# Designing a binder for a DUF2442 domain-containing protein

The target is a bacterial DUF2442 domain-containing protein.

Target sequence: MFSVDVIDVQPMAERKLKLRFSDQQVGIVDVDSIVGEYSGVFSPLLDPGFFQQVRVNDDLGTIMWPNGADLCPDVLYAHATGRTRELLAFSEP

Starting binder sequence, the first baseline: RRERILRRAREALEAIREGAAEVETGSARWNNLMRFFMLVKRIVEILEQPEVDEAAFRAFRDRIKEVHAEADVPPEVRARLEALIREMQ

Structure prediction before any mutation:
Amino acid sequence: MFSVDVIDVQPMAERKLKLRFSDQQVGIVDVDSIVGEYSGVFSPLLDPGFFQQVRVNDDLGTIMWPNGADLCPDVLYAHATGRTRELLAFSEP
Amino acid sequence: RRERILRRAREALEAIREGAAEVETGSARWNNLMRFFMLVKRIVEILEQPEVDEAAFRAFRDRIKEVHAEADVPPEVRARLEALIREMQ
């Protein structure tokens, strides 16, 4: 995995996020391509008003919604940089 | 105690990798496995340091417990996470 933290998040329309990582890379991710099934804690993300409440949790280096839903920074990084194949193999970049 | 936590954490990471290979990418279970993978990896990294950052350890321990209370994961992964949580208490 990539061993990065998320240091900034800006929610966008259509369940997209603009992210900045601890290595200063910036990218836009489509949460639909990460979350194939909006169930459990992820189901409220379908509501635009709830989706835009995402914040960085500096203590954990993650993003988090008010109900405790979060996404793995390494998954976010892989999608933001176009490296999703490396994620599935759990290989180092 | 540190060594027992590390052993449980490494066992949990292995179970998570194996579980992720058996569930559909993007599914609820897959995403929950990734949430735990990052948290447990951080526990290992923290405890492998010569001087353990106790505040960081507590933050990730507490987050693992929070996610464990609501996240659906395969039974073998759940069992390994429960063993890890018990050792961290």
């Amino acid at each position: 995995m990539f061993s990065v933290d998320v240091i900034d998040v800006q929610p966008m329309a259509e369940r997209k996020l603009k992210l900045r990582f601890s290595d200063q890379q910036v990218g836009i991710v489509d949460v639909d391509s990460i979350v194939g099934e909006y169930s459990g804690v992820f189901s409220p993300l379908l509501d635009p008003g709830f989706f835009q409440q995402v914040r960085v949790n500096d203590d954990l280096g993650t993003i988090m919604w008010p109900n405790g839903a979060d996404l793995c920074p390494d998954v976010l990084y892989a999608h933001a940089t176009g490296r999703t194949r490396e994620l599935l193999a759990f290989s180092e970049p | 105690r540190r060594e027992r936590i590390l052993r449980r954490a490494r066992e949990a990471l292995e179970a998570i990798r194996e579980g992720a290979a058996e569930v559909e990418t993007g599914s609820a279970r897959w995403n929950n496995l990734m949430r735990f993978f990052m948290l447990v990896k951080r526990i290992v990294e923290i405890l492998e340091q010569p001087e353990v950052d106790e505040a960081a350890f507590r933050a990730f321990r507490d987050r693992i417990k929070e996610v464990h209370a609501e996240a659906d994961v395969p039974p073998e992964v759940r069992a390994r996470l429960e063993a890890l949580i018990r050792e961290m208490q």

The structures and binding effects below are computed, not measured, and any of them could be wrong.

## Helix 3 and helix 1

Problem: Binder residue F60 sits on helix 3. The first candidate carries the mutation F60Q, swapping an aromatic ring for a polar amide. What happens to binding?

Solution: F60Q is predicted to be harmful, so the baseline keeps F60. In the baseline, F60 packs against the target's L60. Q60 instead hydrogen-bonds to the backbone of the target's D59, and binder R42 gains a hydrogen bond to the backbone of the target's L60. These new polar contacts probably don't repay the lost contact between two greasy side chains.

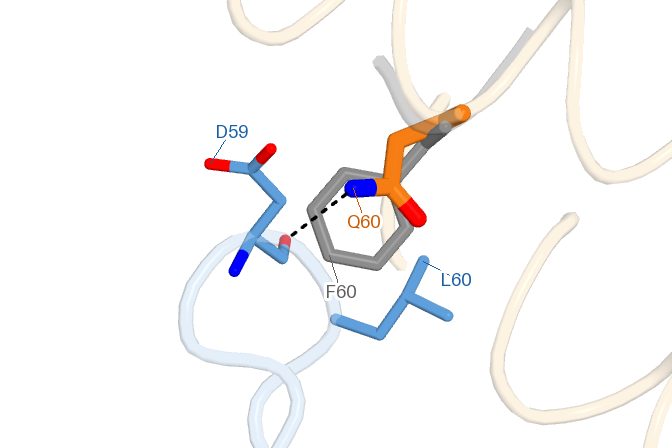
F60Q on binder helix 3, with the old side chain in gray, the new one in orange and target residues D59 and L60 in blue. Only one of the repeated predictions is pictured each time, with dashes for its possible hydrogen bonds; the discussion ignores those that don't recur across predictions.

Problem: R17 is on binder helix 1. The next candidate has R17N, which gives up a long, positively charged side chain for a short, neutral one. Does the shorter residue serve as well?

Solution: Predicted affinity falls, and R17 stays. The arginine lies against the target's F90 and also hydrogen-bonds to that residue's backbone. N17 still touches F90 but loses the hydrogen bond, perhaps because its side chain is too short to reach.

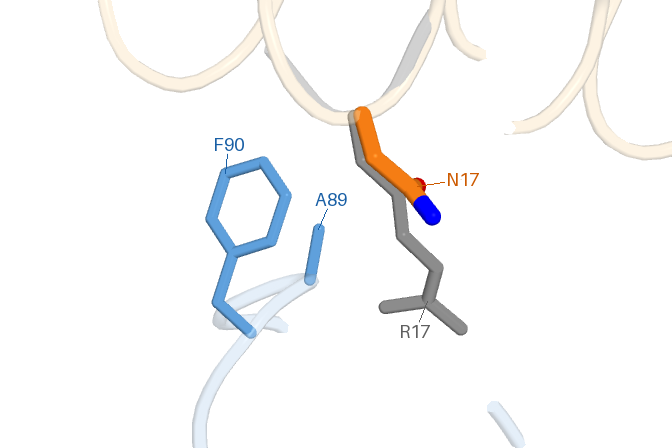
R17N on binder helix 1, with target residues A89 and F90.

Problem: Back on helix 3, the mutation R63N makes the same kind of change: long and charged to short and neutral. How much does position 63 matter?

Solution: This candidate is predicted to bind much more weakly, and the baseline is unchanged. R63 does several jobs at once: it packs on the target's L60 and M64, hydrogen-bonds to the backbone of G68 and forms a salt bridge with D70. The model can't place N63 reliably, so its contacts can't be read. Still, asparagine has no charge to pair with D70, which likely accounts for part of the loss.

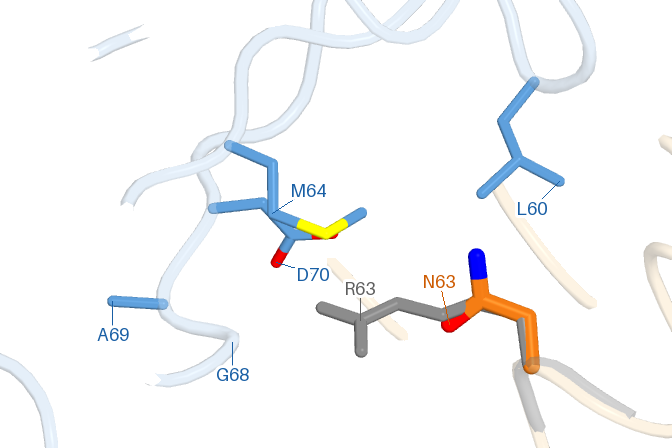
R63N, with the variant laid onto the earlier design's pose, near target residues L60, M64, G68, A69 and D70.

Problem: A20 is on binder helix 1. The candidate A20V adds a little nonpolar bulk. Is there room for it?

Solution: A20V is predicted to be helpful, and V20 joins the baseline. A20 packs on the target's F90 alone, while V20 reaches both F90 and S91. The backbone of binder A28 also gains a hydrogen bond to the target's E37. The larger nonpolar surface beside F90 is a plausible reason for the gain.

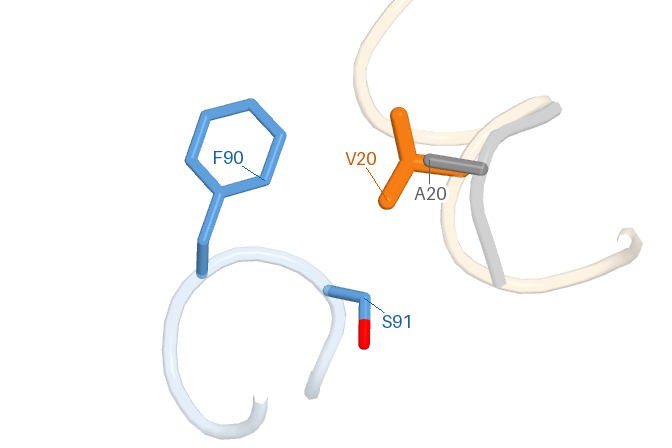
A20V on binder helix 1, beside target residues F90 and S91.

## Helix 2 and the loop before it

Problem: The next candidate makes two changes, M34E on helix 2 and F60V on helix 3. One brings in a negative charge, and the other trims an aromatic ring to a small aliphatic group. What do they do together?

Solution: Predicted affinity drops sharply, and both mutations are left out. M34 packs on the target's C72, V75 and F90, but E34 keeps only V75. V60 has no lasting contact with the target, and V20 loses its packing on F90. A charge in such a nonpolar patch is likely unwelcome, but the trial can't divide the blame between the two mutations.

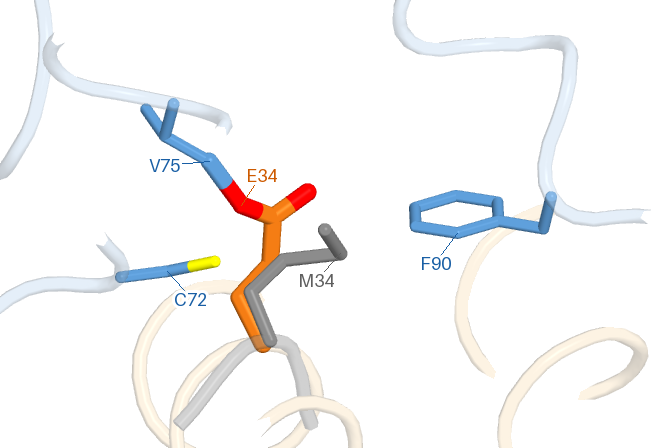
M34E on binder helix 2, with target residues C72, V75 and F90.

Problem: G26 lies in the loop before helix 2, and K41 is further along that helix. A candidate combines G26I, which adds a bulky side chain where there was none, with K41R, which keeps the positive charge. Is the pair an improvement?

Solution: The pair is predicted to be harmful, and the baseline stands. G26 shares a backbone-to-backbone hydrogen bond with the target's G36. I26 loses it and packs on I34 instead. R41 keeps the salt bridge with the target's D74 but not K41's hydrogen bond with S3. Elsewhere, N31 gains packing on I34 and M38 on T62, while A28's backbone hydrogen bond to E37 disappears. The extra packing perhaps can't make up for the lost hydrogen bonds, though neither mutation is tested alone here.

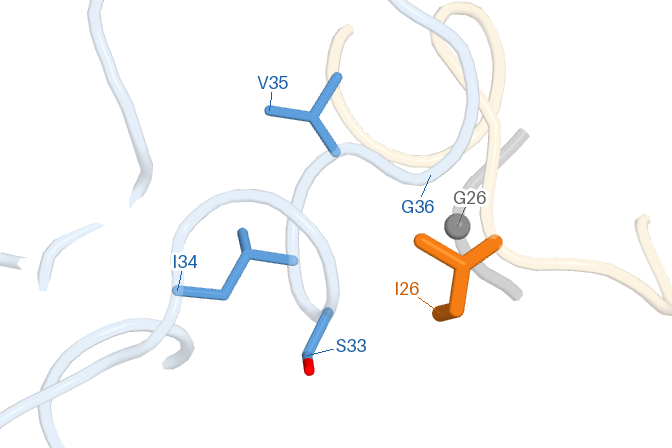
G26I in the binder loop, near target residues S33, I34, V35 and G36.

Problem: N31 is on binder helix 2. The candidate N31L replaces a polar side chain with a greasy one of similar size. Which does this spot prefer?

Solution: N31L is predicted to bind more tightly, and L31 enters the baseline. N31 hydrogen-bonds to the backbone of the target's I34 and packs on F42. L31 gives up the hydrogen bond but packs on I34, V35 and F42. With nonpolar residues all around, a nonpolar side chain is probably the better match.

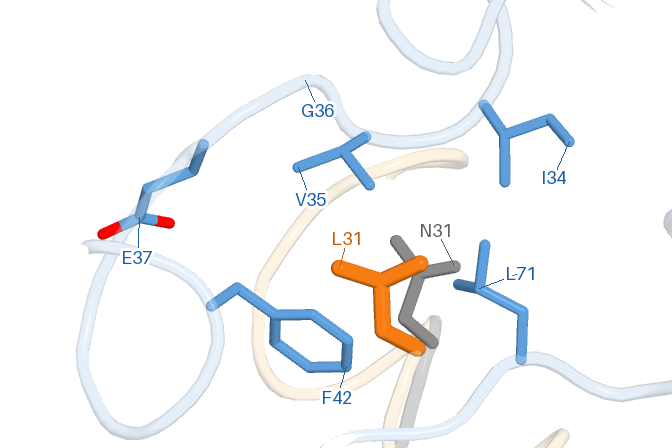
N31L on binder helix 2, near target residues I34, V35, G36, E37, F42 and L71.

## Helix 4 and the loop

Problem: A83 is on binder helix 4. A candidate with A83E puts a negative charge there. Does binding respond?

Solution: A83E is predicted to be harmless, with no clear change, so the baseline remains as it is. Neither A83 nor E83 holds any steady contact with the target, which fits the flat result.

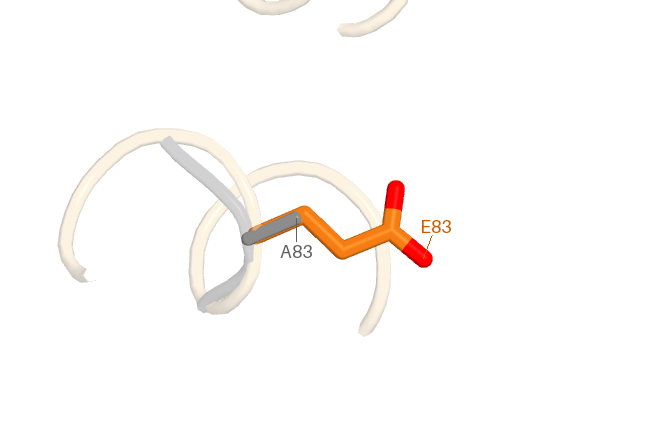
A83E on binder helix 4, where no target residue is close enough to be drawn.

Problem: S27 follows G26 in the binder loop. The mutation S27A removes its hydroxyl group. Is that group needed?

Solution: Predicted affinity stays about level, and S27 is kept. The serine only grazes the target's E37, and A27 makes no steady contact at all. So little was there to begin with that its loss probably costs next to nothing.

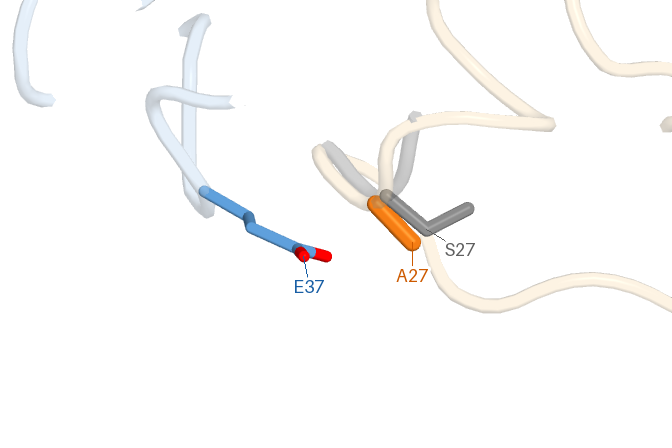
S27A in the binder loop, with target residue E37.

## Along helix 2

Problem: Position 34 comes up again, now alone. The candidate M34L trades one nonpolar side chain for another. Are the two interchangeable?

Solution: Predicted affinity decreases, and M34 stays. L34 packs on the same target residues as M34: C72, V75 and F90. The losses appear elsewhere, where V20 no longer packs on S91 and K41 drops its salt bridge with D74. Nothing at position 34 itself explains the result, and the link to those distant losses is unclear.

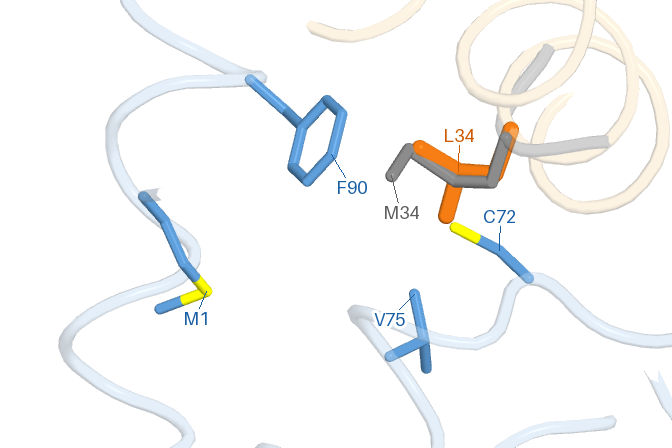
M34L on binder helix 2, with target residues M1, C72, V75 and F90.

Problem: The next candidate alters two neighbors on the helix 2 face, with L31M and R35L. The first stays nonpolar, while the second removes a positive charge. What follows?

Solution: This candidate is predicted to bind far more weakly, so L31 and R35 remain. R35 has a salt bridge with the target's D70 and a hydrogen bond to the backbone of G68. L35 only packs on D70. M31 keeps V35 and F42 but loses I34. R17's packing on F90 and K41's salt bridge with D74 also go, while M34 gains contact with M1 and K41 a hydrogen bond with S3. Losing the charge opposite D70 is a likely contributor, but the mutations aren't separated.

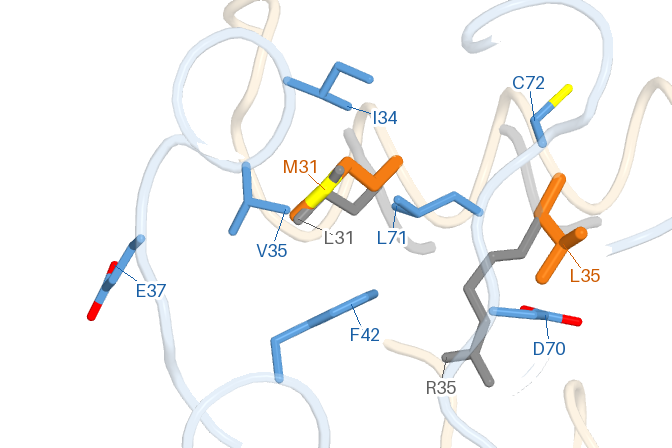
L31M and R35L on binder helix 2, near target residues I34, V35, E37, F42, D70, L71 and C72.

Problem: W30 is near the start of binder helix 2. The mutation W30L keeps the position nonpolar but swaps a large aromatic side chain for a much smaller one. Is that enough?

Solution: W30L is predicted to be very harmful, and the baseline holds on to W30. The tryptophan packs on the target's V75, and L30 has no steady contact with the target. Around it, G26 loses its backbone hydrogen bond with G36, L31 its packing on I34, and R35 its packing on D70. Leucine is probably too small to fill the space.

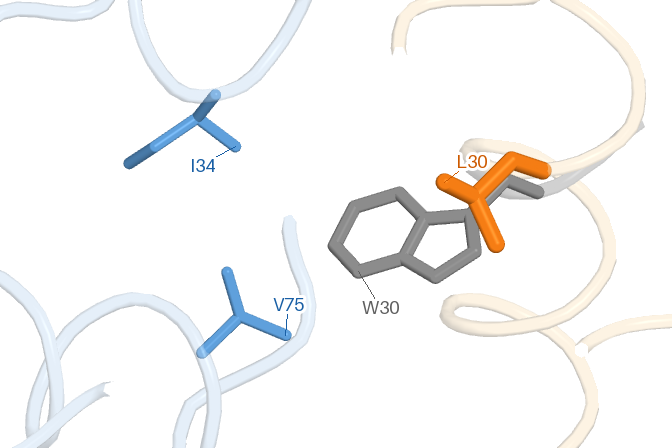
W30L on binder helix 2, with target residues I34 and V75.

Problem: G26 returns without a partner mutation. The candidate G26V adds a smaller branched side chain than isoleucine. Does the loop accept it?

Solution: Predicted affinity falls, and G26 is retained. The glycine has backbone-to-backbone hydrogen bonds with the target's G36 and E37. V26 has neither and merely skims the stretch from D32 to E37. L31 gains packing on L71 but loses I34, and R35 loses its packing on D70. A side chain here may keep the two backbones from pairing, which would also suit the earlier G26I result.

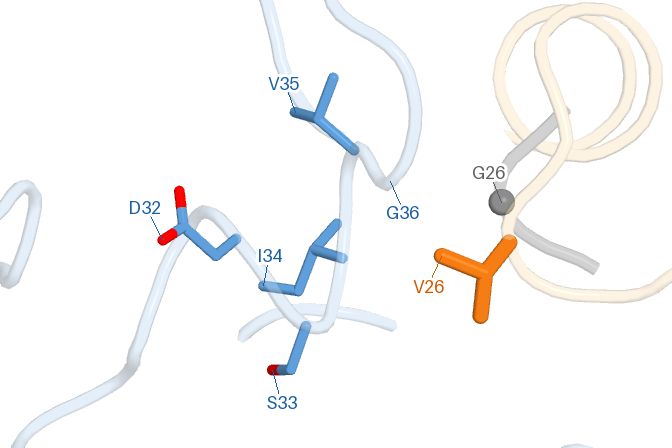
G26V in the binder loop, near target residues D32, S33, I34, V35 and G36.

Problem: One candidate joins R17N on helix 1 with M38L on helix 2. The asparagine has been seen before, while the leucine is a nonpolar-for-nonpolar swap. How does the combination do?

Solution: The combination is predicted to weaken binding greatly, and neither mutation is adopted. R17 packs on F90 and hydrogen-bonds to the backbones of F90 and E92 in the target. N17 barely meets F90 and S91. M38 packs on the target's T62 and P73, and L38 keeps only P73. The lost arginine hydrogen bonds likely matter, as R17N is also unfavorable alone, but the share due to M38L is unknown.

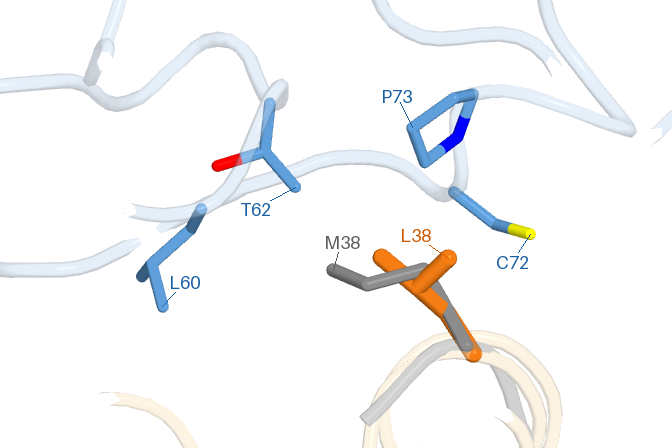
M38L on binder helix 2, with target residues L60, T62, C72 and P73.

Problem: L31 is tested against a polar side chain once more, in the candidate L31Q. Can glutamine combine reach with hydrogen bonding?

Solution: L31Q is predicted to bind more weakly, and L31 stays. Q31 keeps the packing on the target's I34, V35 and F42 and adds a hydrogen bond to the backbone of I34. By contacts alone it looks no worse. A likely reason is the cost of burying a polar group among nonpolar neighbors, in line with leucine's advantage over N31.

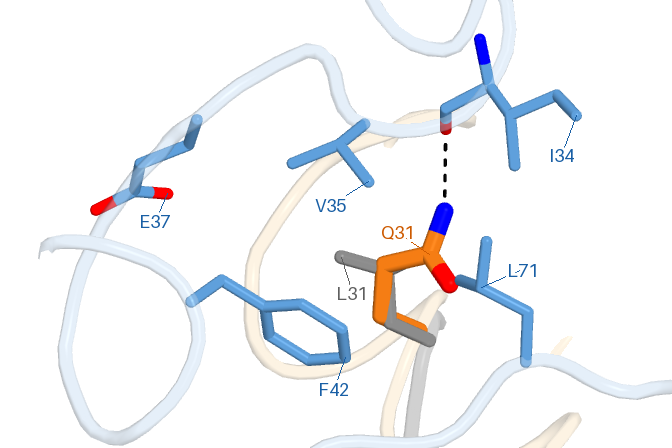
L31Q on binder helix 2, near target residues I34, V35, E37, F42 and L71.

## Helix 4, and where helices 2 and 3 meet the target

Problem: A79 is on binder helix 4. The candidate A79E adds a negative charge, as A83E did nearby. Is the effect any different?

Solution: A79E is predicted to be harmless, leaving affinity about the same and the baseline as it was. Neither A79 nor E79 has steady contact with the target. R17 loses its packing on F90 in this model, yet the prediction barely moves.

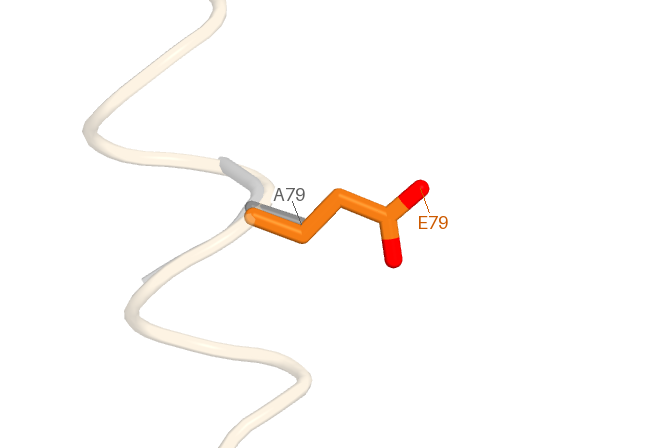
A79E on binder helix 4, where no target residue is close enough to be drawn.

Problem: The next candidate pairs M38H on helix 2 with A59V on helix 3. One mutation brings in a polar aromatic ring, and the other adds nonpolar bulk. Do they help?

Solution: Predicted affinity rises, and both mutations enter the baseline. M38 packs on the target's T62 and P73. H38 gives up T62, packs on C72 and P73, and hydrogen-bonds to the backbone of the target's L60. A59 only brushes the target's L60, while V59 packs on both D59 and L60. The added contacts probably help, but the two mutations aren't tested apart.

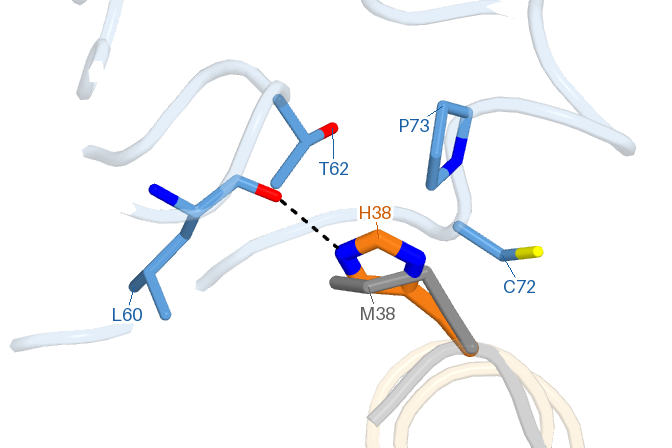
M38H on binder helix 2, with target residues L60, T62, C72 and P73.

## The whole interface

The final baseline is the best design overall. It carries A20V, N31L, M38H and A59V, and is predicted to bind far more tightly than the starting design, with a confidently modelled interface.

Final binder sequence: RRERILRRAREALEAIREGVAEVETGSARWLNLMRFFHLVKRIVEILEQPEVDEAAFRVFRDRIKEVHAEADVPPEVRARLEALIREMQ

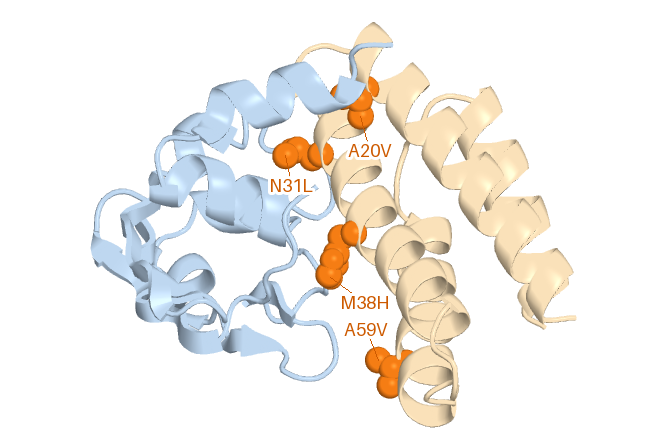
The whole final complex, with the target in pale blue, the binder in pale orange and the side chains that differ from the start as orange spheres.

## What this target wants from a binder

The predictions favor a nonpolar core on helix 2, framed by positive charges. W30 should stay large and aromatic against the target's V75. Position 31 favors leucine over asparagine or glutamine beside I34, V35 and F42. M34 suits the patch of C72, V75 and F90, and even leucine is predicted to be worse there, for reasons the contacts don't settle.

Arginine is favored at 63, where it meets D70, and at 17, where it reaches the backbone of F90. R35 also pairs with D70, but its replacement was tried only alongside L31M. K41 and R42 form salt bridges with D74 and D5, so positive charge looks sensible there, though the evidence is thinner.

On the flanks, V20 is preferred to alanine beside F90, and F60 to glutamine beside the target's L60. H38 and V59 are favored as a pair. G26 is best left without a side chain, so that its backbone can pair with G36 and E37.

The changes to avoid are polar groups at 31, shortened arginines at 17 and 63, and bulk at 26. A negative charge at 34 also looks risky, though it was tried only together with F60V. Positions 79 and 83 on helix 4, and 27 in the loop, appear tolerant of the changes tried, so they offer little direct leverage on binding.